An arginine on a helix, with alanine, leucine and valine close by, gave this site its character: a positive charge beside a hydrophobic patch, flanked by glutamates. The target was NADH dehydrogenase [ubiquinone] 1 alpha subcomplex assembly factor 3 from Pleomorphomonadaceae, possibly a single domain of it, and the binder was a 119-residue nanobody.

Target sequence: MKLFGPRGRPLERREQHLPEQVPVDAYGNGGFRFGGMSHRGSILILPSGVHGWAAVTPADITADSLALVLDEAAGLDMLLVGTGNDLVPLKRDAADSLREHGVKHEAMSTGAAVRLFNVMLGERRRFAAALLAVD

Starting nanobody: QVQLVESGGGLVQAGGSLRLSCAASGSTFTIYLSGWYRQAPGKQRELVAAISSSGGIEYADSVKGRFTISRDNAKNTVYLQMNSLKPGDTAVYYCNLIARVSGRVKEYWGQGTQVTVSS

All structures and binding changes here were computed, not measured, and each outcome reflects how a model judged the variant's interface. Numbering runs sequentially along each chain and follows no antibody scheme.

The arginine was the target's R115. It formed a salt bridge with the binder's E107 in CDR3 and lay against the framework residues Y37 and W109. Further along the helix, the target's L116 and V119 met CDR1, and just beyond it the target's E123 accepted hydrogen bonds from CDR2. On a neighboring strand, the target's E106 engaged the binder's Y32, R100 and V105. Each variant carried one substitution and was compared with its parent, the best design up to that point.

S52->N, in CDR2, was predicted to be severely damaging. The serine had hydrogen-bonded to the target's E123, whereas the asparagine lay against V119 and M120. The binder's S54 and G56 lost their bonds to E123 too, and Y37 left R115. The larger side chain probably disturbed the way the whole loop met the glutamate.

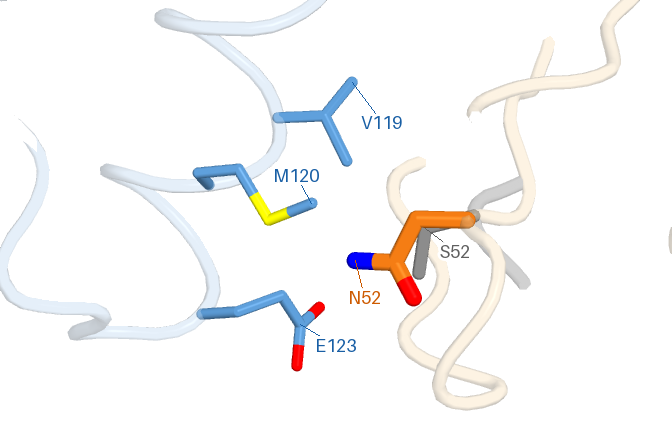
S52->N near the target's V119, M120 and E123, with the old side chain gray, the new one orange and target residues blue. Each close-up shows one of several predicted models, with close polar atoms joined by dashes; a bond that most other predictions lack is treated as absent in the text.

I98->V, in CDR3, ranked far lower than the parent. Isoleucine had rested on the target's A112, but valine contacted L116 in a different binding pose. One methylene may have mattered for reaching the small alanine, although the changed pose made a local explanation uncertain.

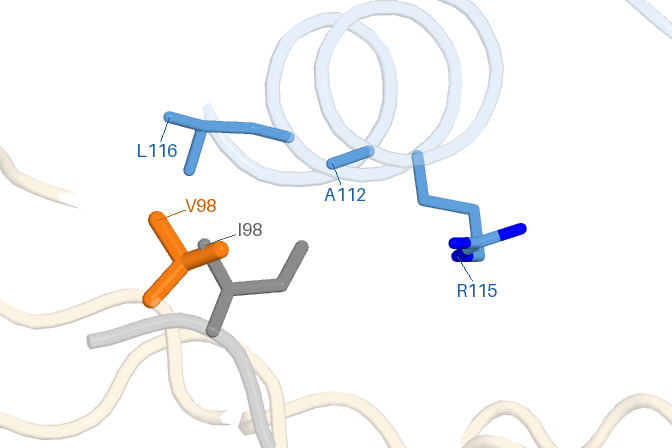
I98->V with the target's A112, R115 and L116.

V105->I, also in CDR3, was expected to hurt badly. Valine had sat against both E106 and M108 on the target's strand, and isoleucine kept only E106. Over in CDR2, the G56 backbone bond to E123 disappeared, suggesting that the added bulk had nudged the binder.

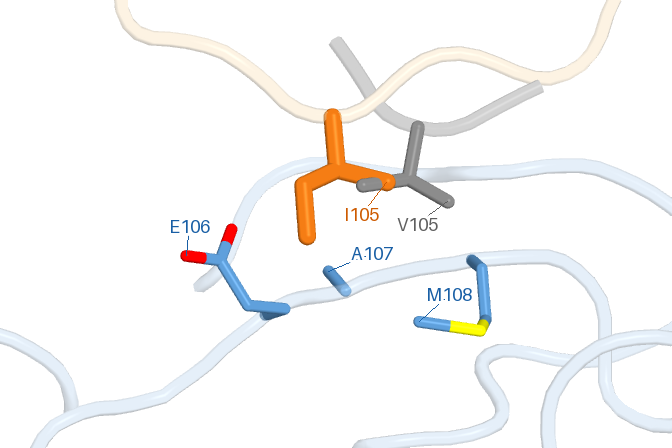
V105->I with the target's E106, A107 and M108.

The CDR3 charge reversal E107->K was predicted to be strongly deleterious. Glutamate had paired with the target's R115 and leaned on A112. In a new pose, lysine formed a salt bridge with the target's E106 and a hydrogen bond to the H105 backbone. A positive charge was presumably a poor neighbor for the arginine.

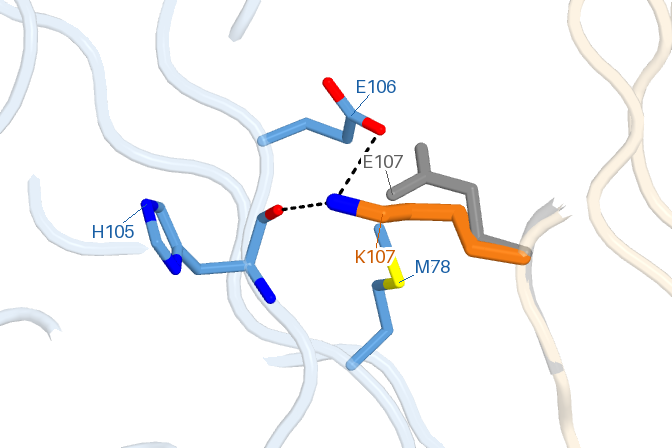
E107->K with the target's M78, H105 and E106, the old binder superimposed on the new pose.

S54->R, in CDR2, ranked much lower. The serine's hydrogen bond to the target's E123 gave way to a glancing contact, and the binder's W109 came off R115. Despite the opposite charges, no salt bridge formed, perhaps because arginine was too long for a partner so close to the loop.

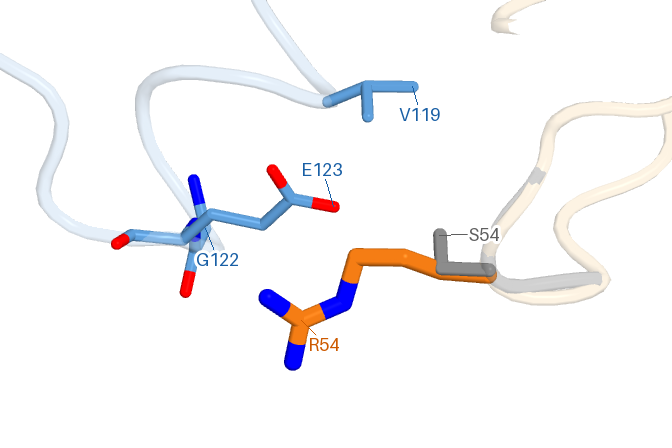
S54->R with the target's V119, G122 and E123, the old binder overlaid on the new pose.

E107->L was predicted to do heavy damage. The contacts with the target's R115 and A112 vanished, and the binder adopted another pose, with leucine against M78 and E106. Leucine had no polar group to offer the arginine, which likely weakened the original arrangement.

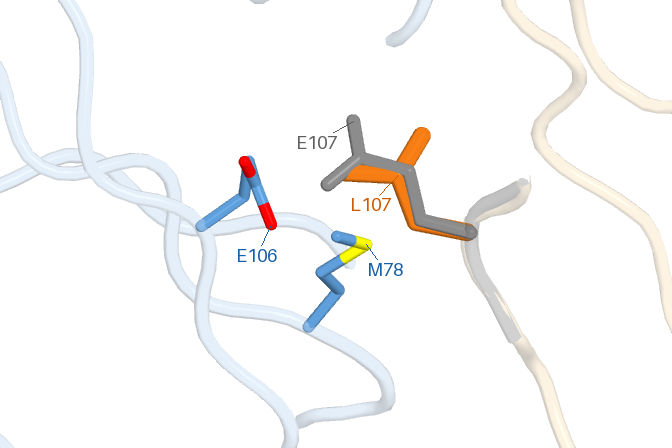
E107->L with the target's M78 and E106, the old binder placed on the new pose.

With V105->D, the design ranked far lower. The model could not place this variant confidently, so its contacts were unknown. Valine had lain against the target's E106 and M108, where a carboxylate would plausibly repel the glutamate and suit the methionine poorly.

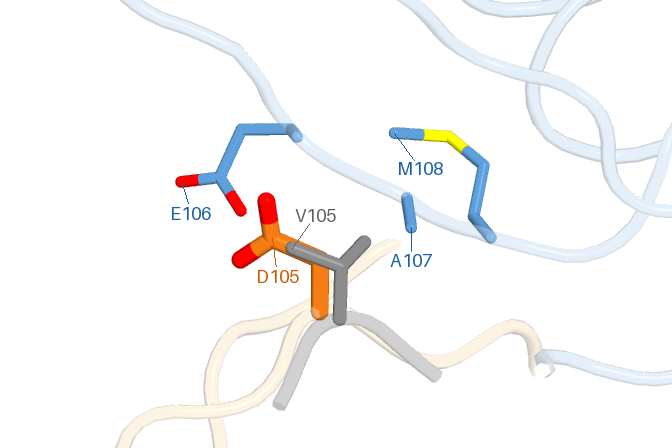
V105->D with the target's E106, A107 and M108, the variant superimposed on the parent's pose.

G56->L, in CDR2, was expected to hurt greatly. Glycine had bonded to the target's E123 through its backbone, and the leucine variant yielded no reliable pose. A side chain here may have crowded the target or disfavored a loop conformation that came easily to glycine.

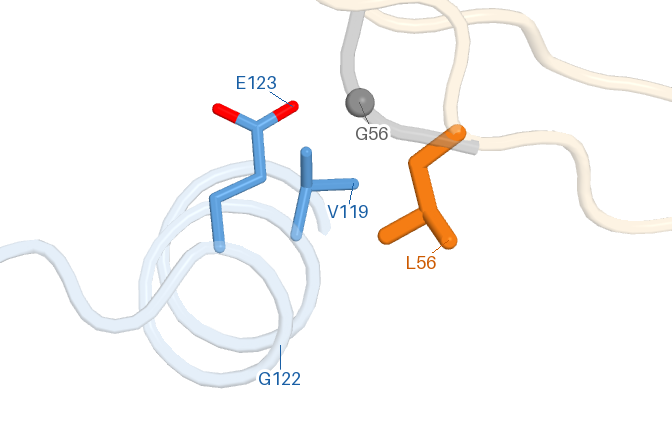
G56->L with the target's V119, G122 and E123.

S52->M was predicted to be highly deleterious. Methionine could not reproduce the hydroxyl's bond to the target's E123, and the complex had no dependable geometry. Together with the asparagine result, this suggested a position suited to a small hydrogen-bond donor.

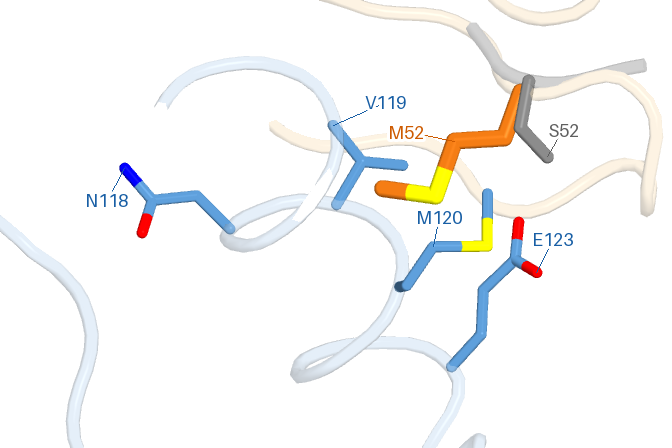
S52->M with the target's N118, V119, M120 and E123, the variant overlaid on the parent's pose.

I98->D ranked far below the parent. No convincing pose emerged to show what replaced the isoleucine's contact with the target's A112. Aspartate was both shorter and charged, and burying it against the nonpolar part of the helix would probably have been costly.

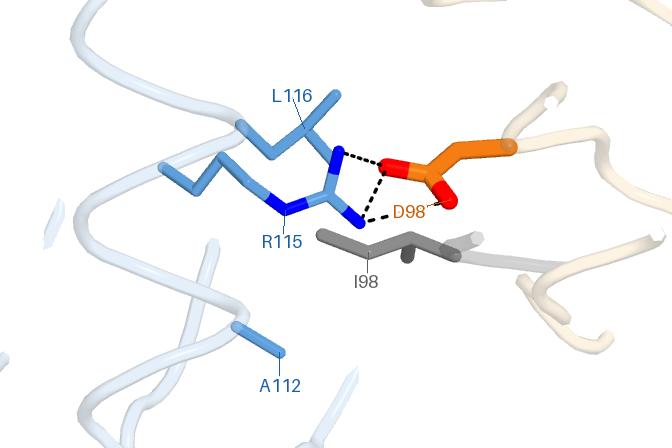
I98->D with the target's A112, R115 and L116.

S54->G was predicted to be advantageous, and this variant became the parent. The bond to the target's E123 survived, now made by the glycine backbone, and the binder's S52 gained a contact with V119. The G56 bond to E123 and the W109 contact with R115 were lost. Removing the side chain may have let CDR2 settle more comfortably around the glutamate.

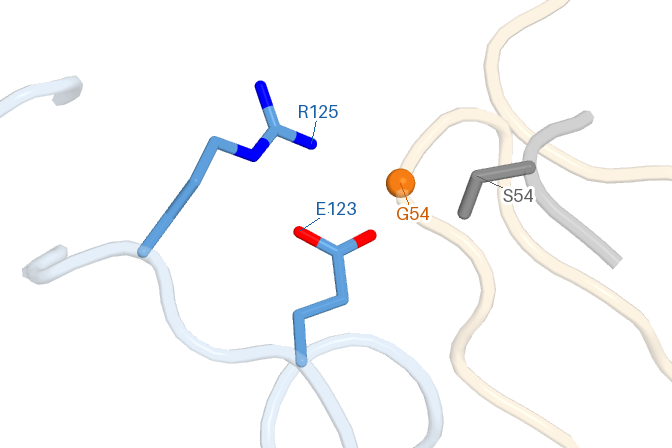
S54->G with the target's E123 and R125.

On this new parent, G56->R ranked much lower. The glycine now only grazed the target's V119, G122 and E123, yet the arginine variant could not be positioned with confidence. As with leucine, lack of room or a need for glycine's flexibility seemed the likely cause.

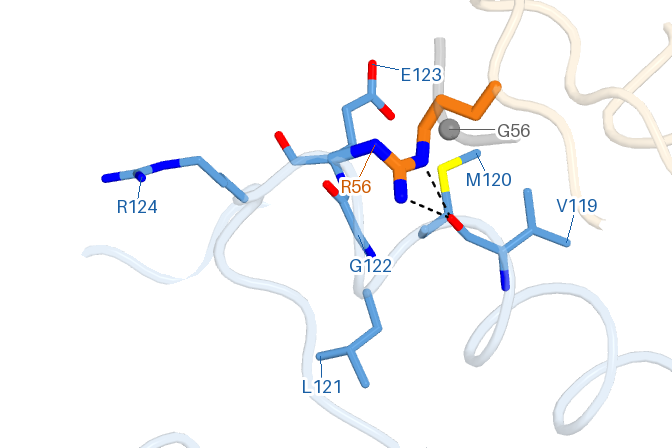
G56->R with the target's V119 through R124.

L33->Y, in CDR1, was predicted to be neutral and was not kept. Tyrosine lay against the target's R115, L116 and V119, just as leucine had. The position apparently accommodated an aromatic ring without profiting from it.

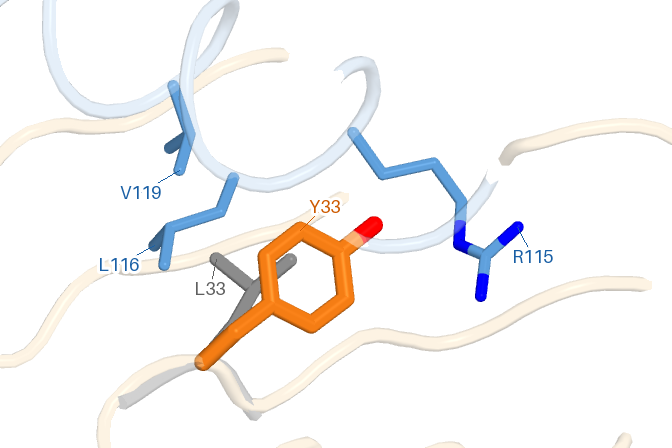
L33->Y with the target's R115, L116 and V119.

G56->S was expected to hurt considerably. Where glycine had made only light contact, serine pressed against the target's E123 and hydrogen-bonded to it. However, the binder's G54 lost its own bond to E123, and S52 came away from V119. Even a small side chain seemed to upset the loop, at a cost that the new bond did not repay.

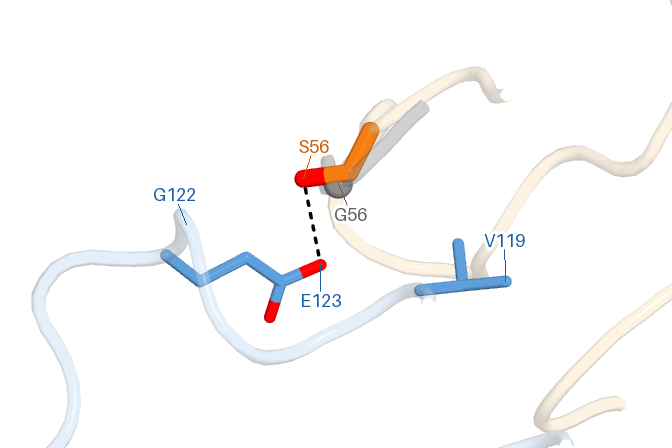
G56->S with the target's V119, G122 and E123.

E107->Q was predicted to be tolerated, ranking about level with the parent, which stayed in place. Glutamine kept the contact with the target's A112 and replaced the R115 salt bridge with a hydrogen bond, while the binder's Y32 picked up M78. Set beside lysine and leucine, it suggested that accepting a hydrogen bond from the arginine mattered more than carrying a charge.

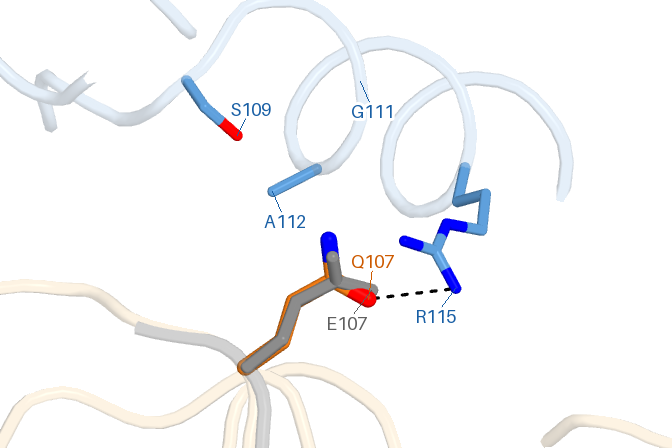
E107->Q with the target's S109, G111, A112 and R115.

L33->A was predicted to be beneficial and was carried into the parent. Leucine had contacted the target's R115, L116 and V119, whereas alanine merely brushed the latter two. In exchange, the binder's A50 reached V119, and E58 met both N118 and V119. The small side chain may have let CDR2 approach the helix, though tyrosine's neutrality argued against a simple penalty for bulk.

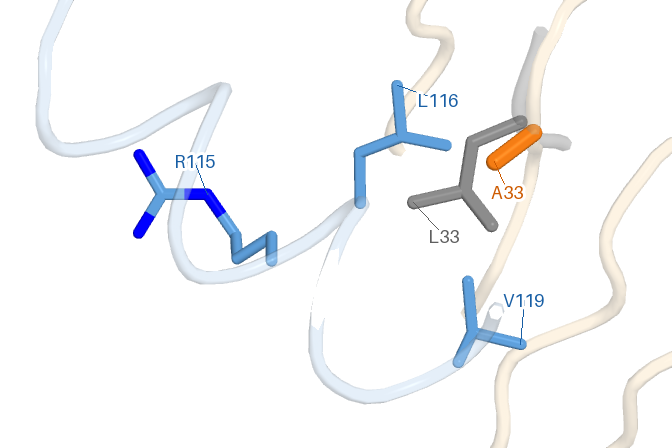
L33->A with the target's R115, L116 and V119.

V105->L ranked lower than the parent and was dropped. Leucine touched the target's E106 and M108, as valine had, so the contacts did not explain the decline. With isoleucine also disfavored, valine's compact shape was probably the better fit against the strand.

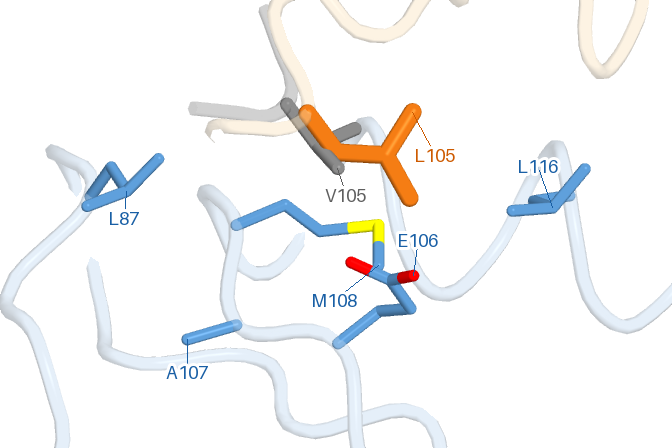
V105->L with the target's L87, E106, A107, M108 and L116.

The best design overall combined S54->G and L33->A. It ranked far higher than the starting nanobody, and its interface was predicted with confidence.

Final nanobody: QVQLVESGGGLVQAGGSLRLSCAASGSTFTIYASGWYRQAPGKQRELVAAISSGGGIEYADSVKGRFTISRDNAKNTVYLQMNSLKPGDTAVYYCNLIARVSGRVKEYWGQGTQVTVSS

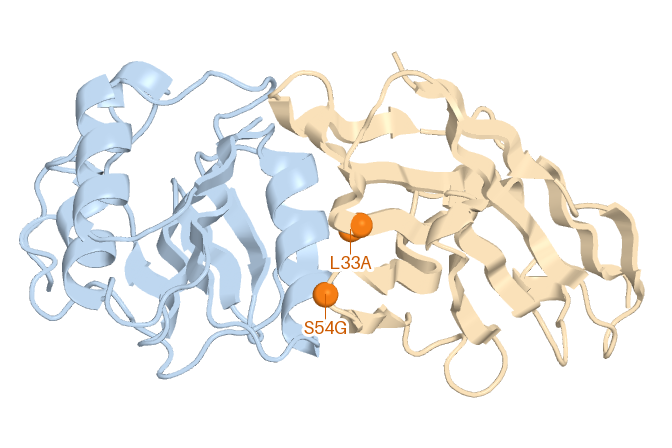
The final complex, with the target pale blue, the binder pale orange and the side chains that differ from the start shown as orange spheres.

Taken together, the predictions favored a binder that met the target's R115 with glutamate or glutamine at position 107, with Y37 and W109 lying against the arginine in the final model. They favored isoleucine at 98, against the target's A112 and L116, and a compact valine at 105, against E106 and M108. The binder's Y32 and R100 supplied a hydrogen bond and a salt bridge to the target's E106, although neither was varied.

Around the target's V119 and E123, the predictions favored small residues: serine at 52 and glycine at 54 to bond with the glutamate, glycine at 56, and alanine at 33, which brought A50 and E58 into contact with the helix. They disfavored larger side chains at 52 and 54, every side chain tried at 56, shortening at 98, added bulk at 105, aspartate at either 98 or 105, and a positive or purely hydrophobic residue facing R115 from 107.